An arginine in a surface loop marks this site on the target, eukaryotic Cu-Zn superoxide dismutase, and the starting 67-residue minibinder meets it with an aspartate.

Target sequence: MVKAVAVVRGDSTVKGIVTFEQASESEPTTVSWEISGNDPNALRGFHIHQFGDNTNGCTSAGPHFNPFGKNHGAPEDSERHVGDLGNITTDANGVAKGAKQDSLIKLFGENSILGRTVVVHSGTDDLGKGGHPDSLKTGNAGGRPACGVIGFSS

Starting binder: PSEKLRKFVPDDPIEAAVDHPFSFVILYKQADKKDKKKIYKFAEQAEKNNNEYLREFFKEILEAISQ

Backbone model:
């Protein structure tokens, strides 16, 4: 069992926590989040980026974590970045709270997400289906109002 | 440029380019003379960033703009 946490924040009102738990490398990773300060009733891109580097805010975190050289997609697609976790949904108060399992992100091995960055974007991820070249790179999810480095937790 | 494209020219040119690289290049190529000059300056400023990832990223953006 490995547990990890990211404190998501930035130069914005968006803030919160994202937790990760994985029993073993062969089991899916459970991702949980509670993030506030967003627009109400919105979809927001939710991705793991390659670098745990916050030296230029969230932009220095680099591109989506993509160790297998794939195009951007939805979490359920076979063609996706490892970091492609789709959208989170905010409620009427601008709070996103939820959990899901993912089979591609890992807390074990050479492609572990530990030490990388989770980013909550300012717009909606088109899941690679927007019909634009940026759709296959970033999902047109907008900027990076908040992010956090993923570290070990107790 | 269209109103849809104008929303990709925010106050932070680094953020605009890293999150919408193809739209950023299109804005530069299709912008009127005033906006083209502004976008070009943002791309040059971003290239001079001390962060190695951002420096290399913006070398590629400027190359794409010049094609």
């Amino acid at each position: 069992m490995v547990k990890a946490v990211a404190v998501v924040r930035g130069d914005s009102t968006v803030k919160g926590i994202v937790t990760f738990e994985q029993a073993s490398e062969s089991e899916p990773t459970t991702v949980s989040w509670e993030i506030s300060g967003n627009d109400p009733n919105a979809l927001r891109g939710f991705h793991i980026h390659q670098f745990g580097d916050n030296t230029n805010g969230c932009t220095s975190a680099g591109p989506h974590f993509n160790p297998f050289g794939k195009n951007h997609g939805a979490p359920e697609d076979s063609e996706r970045h490892v970091g492609d976790l789709g959208n989170i949904t905010t409620d009427a108060n601008g709070v996103a709270k939820g959990a899901k399992q993912d089979s591609l992100i890992k807390l074990f091995g050479e492609n572990s997400i530990l030490g990388r960055t989770v980013v909550v974007h300012s717009g909606t991820d088109d899941l690679g289906k927007g019909g634009h070249p940026d759709s296959l790179k970033t999902g047109n999810a907008g900027g990076r109002p908040a992010c956090g480095v993923i570290g070990f937790s107790s | 440029p269209s109103e849809k494209l104008r929303k990709f020219v925010p106050d932070d040119p680094i953020e605009a380019a890293v999150d919408h690289p193809f739209s950023f290049v299109i804005l530069y190529k299709q912008a009127d003379k005033k906006d083209k000059k502004k976008i070009y300056k943002f791309a040059e400023q971003a290239e001079k960033n001390n962060n190695e990832y951002l420096r290399e990223f913006f070398k590629e953006i400027l190359e794409a703009i010049s094609q």

Nothing here is measured: the structures are predictions, and every effect on binding is a computed judgement of the modelled interface. Each candidate edits the binder and is compared with the current lead, initially the starting design.

## Position 15

What does changing glutamate 15 to lysine do? Glu15 rests against target Gly143 and hydrogen-bonds to the backbone of Arg144.

The edit is expected to reduce affinity sharply, and the binder has no reliable placement. A positive charge probably sits poorly so near the target's arginine.

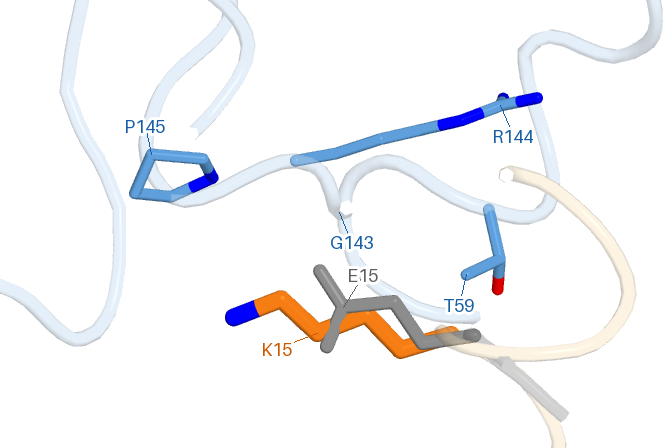
Glutamate 15 to lysine, overlaid on the earlier pose near target Gly143 and Arg144, with the old side chain gray, the new one orange and target residues blue. Only one of the repeated predictions is pictured each time, with dashes for its possible hydrogen bonds; only those that persist from model to model count as bonds in the text.

## Positions 22 and 51

How about phenylalanine 22 to tyrosine with asparagine 51 to glutamine? Phe22 lies against target Pro133, Asp134 and Lys137, its backbone bonding to Asp134. Asn51 hydrogen-bonds to target Asp53 and Thr55.

The pair is expected to reduce affinity greatly, leaving the complex uncertain. Both side chains grow, and either might outgrow its space.

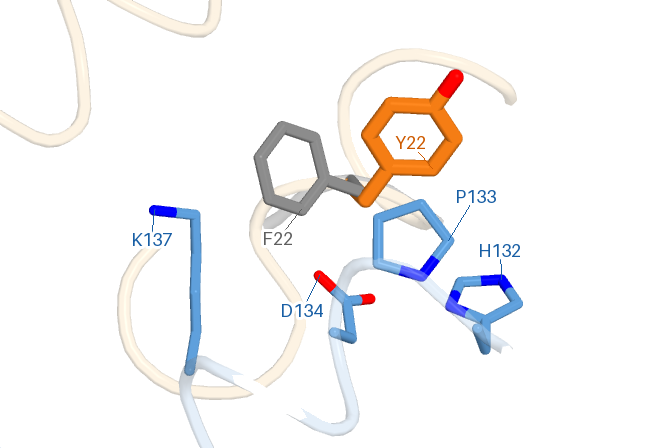
Phenylalanine 22 to tyrosine beside target Pro133, Asp134 and Lys137.

## Positions 22 and 54

What of phenylalanine 22 to serine with leucine 54 to arginine? Phe22 covers the target's Pro133 patch, and Leu54 leans on target Asn56.

A steep fall in affinity is expected, with no dependable binding arrangement. Both edits make a nonpolar side chain polar, which may cost packing at either place.

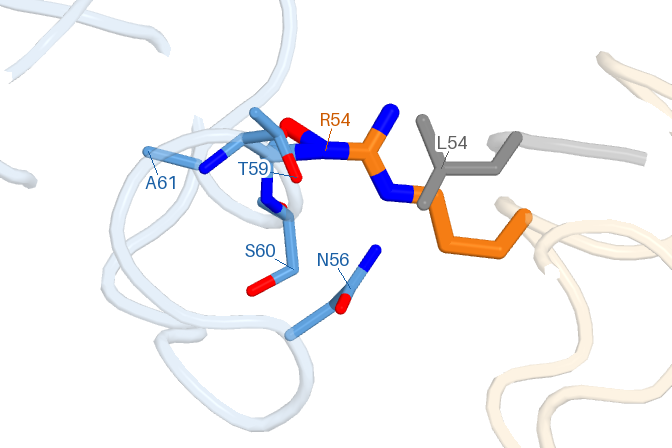
Leucine 54 to arginine near target Asn56 and Thr59.

## Positions 18 and 19

What follows from valine 18 to threonine with aspartate 19 to arginine? Val18 touches target Thr59. Asp19 forms a salt bridge with target Arg144, contacts Gly142 and bonds through its backbone to Thr138.

Together they are expected to reduce affinity severely, and the binder's position becomes unclear. Replacing a salt bridge with two facing arginines is the likelier cause, though the threonine may contribute.

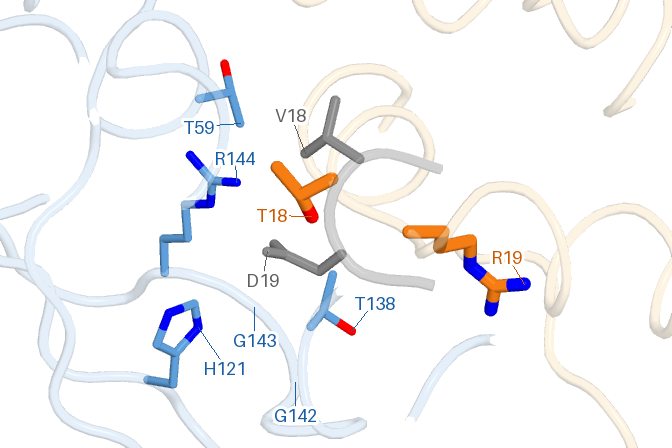
Aspartate 19 to arginine and valine 18 to threonine, overlaid on the earlier pose near target Thr59 and Arg144.

## Positions 22 and 31

How does phenylalanine 22 to valine fare with alanine 31 to leucine? Phe22 sits on target Pro133, Asp134 and Lys137, while Ala31 makes no lasting target contact.

This candidate is expected to enhance affinity and becomes the current lead. Val22 still meets Pro133 and Lys137 and keeps the backbone bond to Asp134. Binder Glu15 now reaches target Thr59, and binder Ile26 reaches Pro133. A compact nonpolar group may let the helix settle better, although Leu31, still clear of the target, could help through the fold.

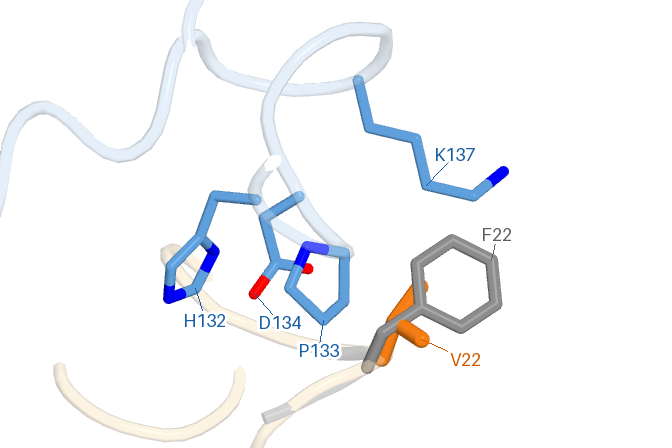
Phenylalanine 22 to valine beside target Pro133, Asp134 and Lys137.

## Positions 18 and 49

What about valine 18 to asparagine with asparagine 49 to aspartate? Val18 contacts target Thr59, and Asn49 only grazes target Asn56.

Much weaker affinity is expected, and no convincing complex emerges. Thr59 may need a nonpolar partner, but the new charge at 49 could also be responsible.

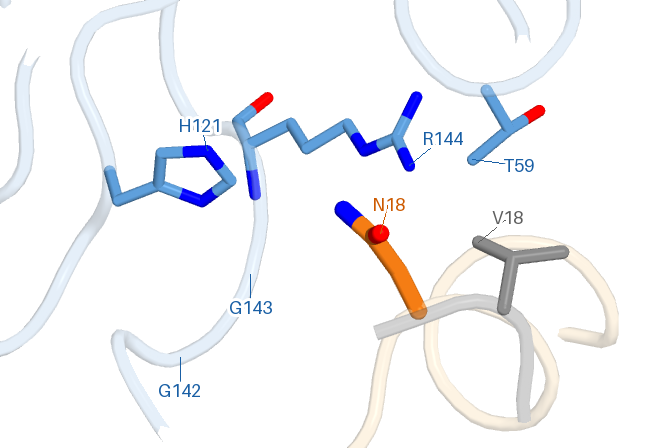
Valine 18 to asparagine, overlaid on the earlier pose near target Thr59 and Arg144.

## Positions 21 and 23

What happens with proline 21 to asparagine and serine 23 to asparagine? Pro21 brushes target Asp134, Lys137 and Thr138. Ser23 bonds to Asp134 through both backbone and side chain.

The edits are expected to reduce affinity heavily, with no trustworthy placement. Losing proline may loosen the start of the helix that faces Asp134, or Asn23 may fit badly.

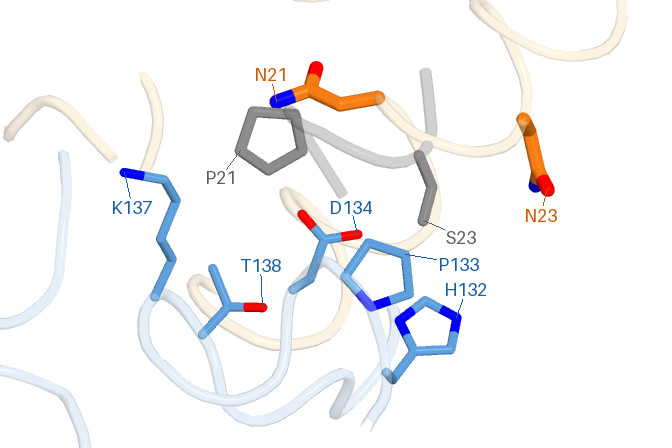
Serine 23 to asparagine and proline 21 to asparagine, overlaid on the earlier pose near target Asp134 and Lys137.

## Positions 18 and 23

Where do valine 18 to isoleucine and serine 23 to lysine take the design? Val18 rests on target Thr59, and Ser23 hydrogen-bonds to target Asp134.

They are expected to enhance affinity, and both enter the current lead. Ile18 touches Arg144 as well as Thr59. Lys23 gives up the side-chain bond to Asp134 but keeps the backbone one, lies against target His132 and bonds to Asn140. The wider reach of either may explain the gain, despite binder Asn51 losing its bond to target Thr55.

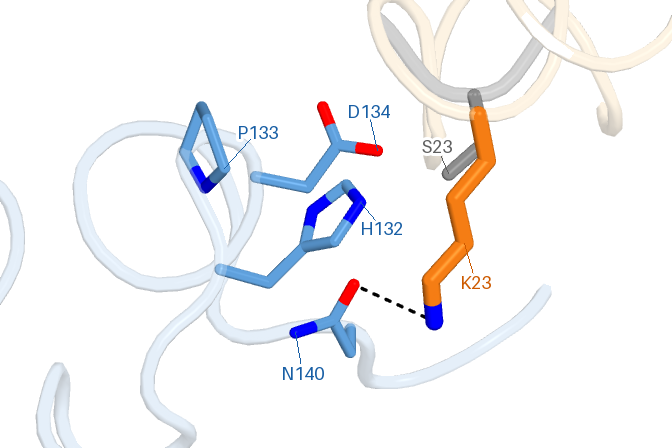
Serine 23 to lysine among target His132, Asp134 and Asn140.

## Positions 18 and 19 again

What comes of isoleucine 18 to leucine with aspartate 19 to arginine? Ile18 contacts target Thr59 and Arg144, and Asp19 holds the salt bridge to Arg144.

A large loss of affinity is expected, and the complex is again unresolved. Arg19 has now fared badly with two different companion edits, suggesting charge repulsion, though leucine's own effect remains unknown.

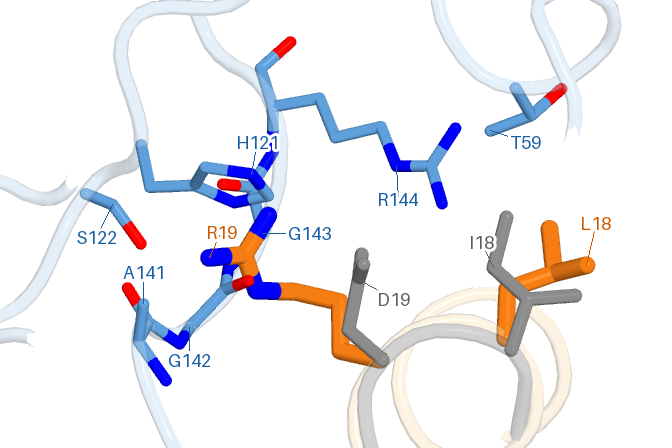
Aspartate 19 to arginine and isoleucine 18 to leucine, overlaid on the earlier pose near target Thr59 and Arg144.

## Positions 21 and 53

How do proline 21 to serine and tyrosine 53 to glutamate compare? Pro21 now rests on target Asp134, and Tyr53 lies across target Phe51, Gly62 and Pro63.

This pairing is expected to reduce affinity drastically, without a credible binding arrangement. Glutamate is probably a poor substitute for a ring on that nonpolar patch, and the lost proline may matter too.

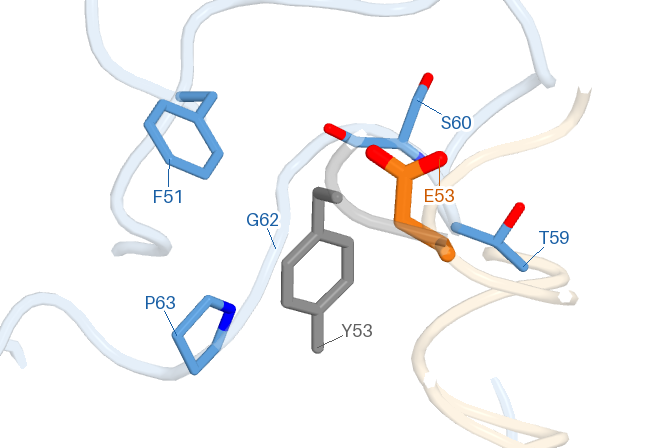
Tyrosine 53 to glutamate, overlaid on the earlier pose near target Phe51, Gly62 and Pro63.

## Positions 10 and 23

What results from proline 10 to leucine with lysine 23 to serine? Pro10 has no regular target contact, while Lys23 engages target His132, Asp134 and Asn140.

The combination is expected to enhance affinity and takes over as the current lead. Ser23 regains its side-chain bond to Asp134. Leu10 stays off the target, but nearby Phe8 now meets target Gly142 and Gly143, while binder Ile14 leaves Thr59 and Ile18 leaves Arg144. Removing proline may reposition the first helix. The return to serine also hints that Ile18 drove the earlier gain.

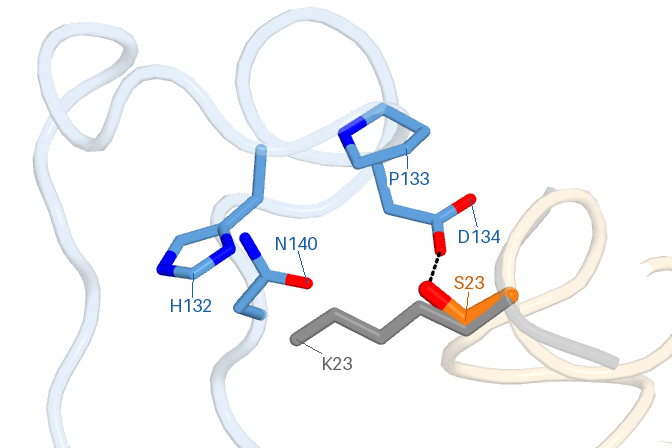
Lysine 23 to serine among target His132, Asp134 and Asn140.

## Positions 51 and 53

What is the effect of asparagine 51 to valine with tyrosine 53 to phenylalanine? Asn51 hydrogen-bonds to target Asp53, and binder Tyr53 covers target Phe51, Gly62 and Pro63.

Affinity is expected to drop far. Phe53 keeps the ring's contacts, but Val51 trades the hydrogen bond for contact with target Ser60, and binder Asn49 loses its bond to target Asn56. The missing polar links are a plausible cause, though the tyrosine hydroxyl may also count.

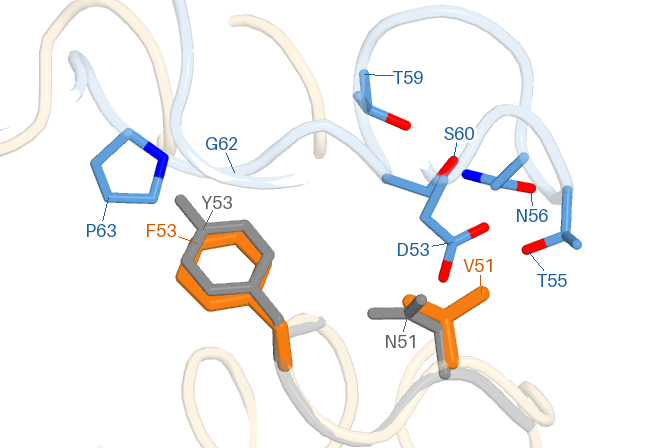
Tyrosine 53 to phenylalanine and asparagine 51 to valine near target Asp53, Ser60 and Pro63.

## Position 26

What does isoleucine 26 to glutamate bring? Ile26 makes only glancing contact with target Pro133.

This single edit is expected to enhance affinity and joins the current lead. Glu26 hydrogen-bonds to target His132, which binder Val22 and Ser23 now also engage. A carboxylate apparently gives the histidine a partner that isoleucine cannot supply.

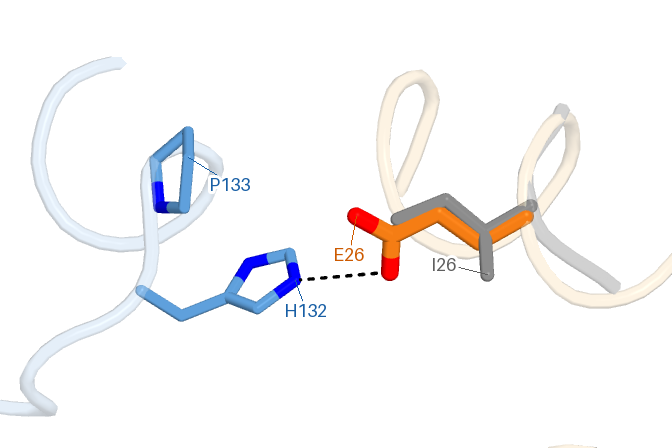
Isoleucine 26 to glutamate beside target His132 and Pro133.

## Position 12

And aspartate 12 to isoleucine? Asp12 sits in a loop with no persistent target contact.

The edit is expected to reduce affinity markedly. Ile12 also stays clear of the target, yet binder Phe8 loses its contact with target Gly142, and binder His20 its bond to that residue. Direct contacts cannot explain this; perhaps aspartate shapes the loop or caps the following helix.

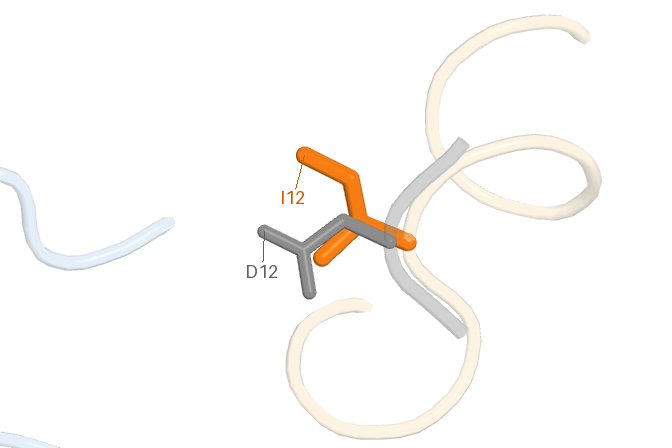
Aspartate 12 to isoleucine, with no target residue near enough to draw.

## Positions 19 and 54

How does aspartate 19 to glutamate do alongside leucine 54 to glycine? Asp19 pairs with target Arg144, and Leu54 rests on target Asn56 and Thr59.

They are expected to reduce affinity substantially. Glu19 preserves the salt bridge, but Gly54 loses the leucine's contacts and binder His20 lets go of target Gly142. Glycine may leave a gap and weaken its helix, or the longer acid may displace His20.

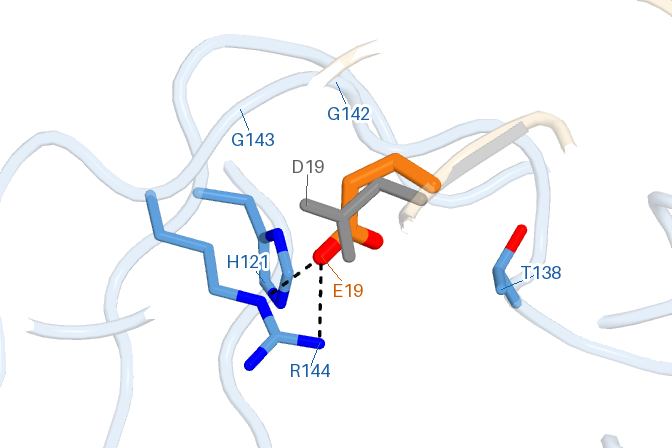
Aspartate 19 to glutamate near target Thr138, Gly142 and Arg144.

## Position 50

What about asparagine 50 to lysine? Asn50 is a loop residue without a stable target contact.

Affinity is expected to stay about the same, so the current lead stands. Lys50 finds no partner either and probably faces solvent.

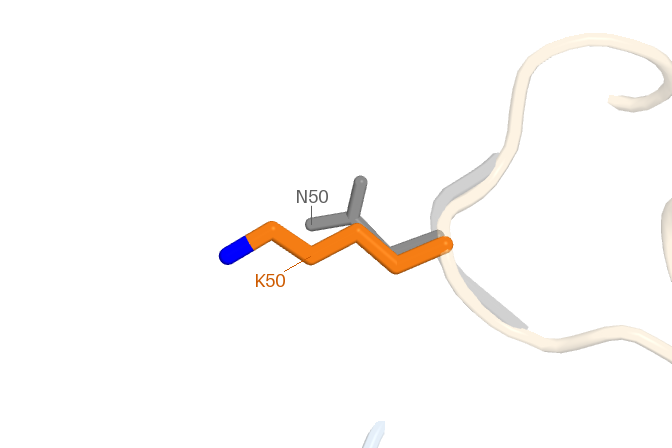
Asparagine 50 to lysine, with no target residue near enough to draw.

## What the target wants

The best design is the one that gains Glu26, and it also carries Leu10, Ile18, Val22 and Leu31. Its interface is modelled with confidence, and its predicted affinity is far above the starting design's.

Final binder: PSEKLRKFVLDDPIEAAIDHPVSFVELYKQLDKKDKKKIYKFAEQAEKNNNEYLREFFKEILEAISQ

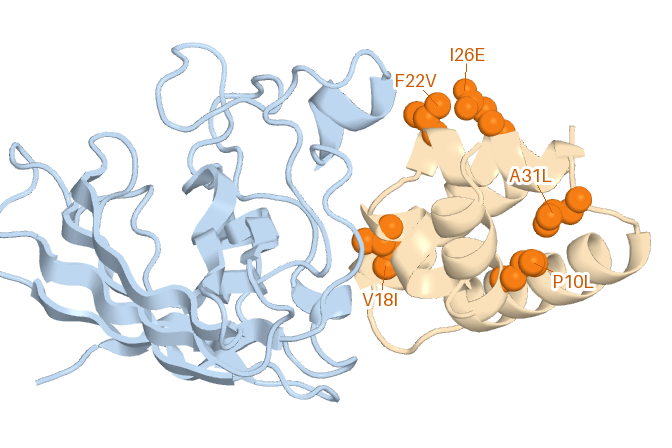
The final complex, with the target pale blue, the binder pale orange and side chains that differ from the start as orange spheres.

Around target Arg144, the predictions favor acids at binder positions 15 and 19, with Phe8 and His20 against Gly142 and a branched nonpolar residue at 18 on Thr59. Along target His132 to Lys137, they favor Pro21, a compact nonpolar residue at 22, serine at 23 bonding to Asp134, and glutamate at 26 for His132. On the remaining patch, they favor hydrogen-bonding asparagines at 49 and 51, tyrosine at 53 over target Phe51 and Pro63, and leucine at 54.

They disfavor positive charge at 15 or 19, polar replacements at 18, 22 or 54, and isoleucine in place of Asp12, even though that residue lies off the interface. Only the preferences at 12, 15 and 26 rest on single edits; the rest are inferred from paired edits or modelled contacts.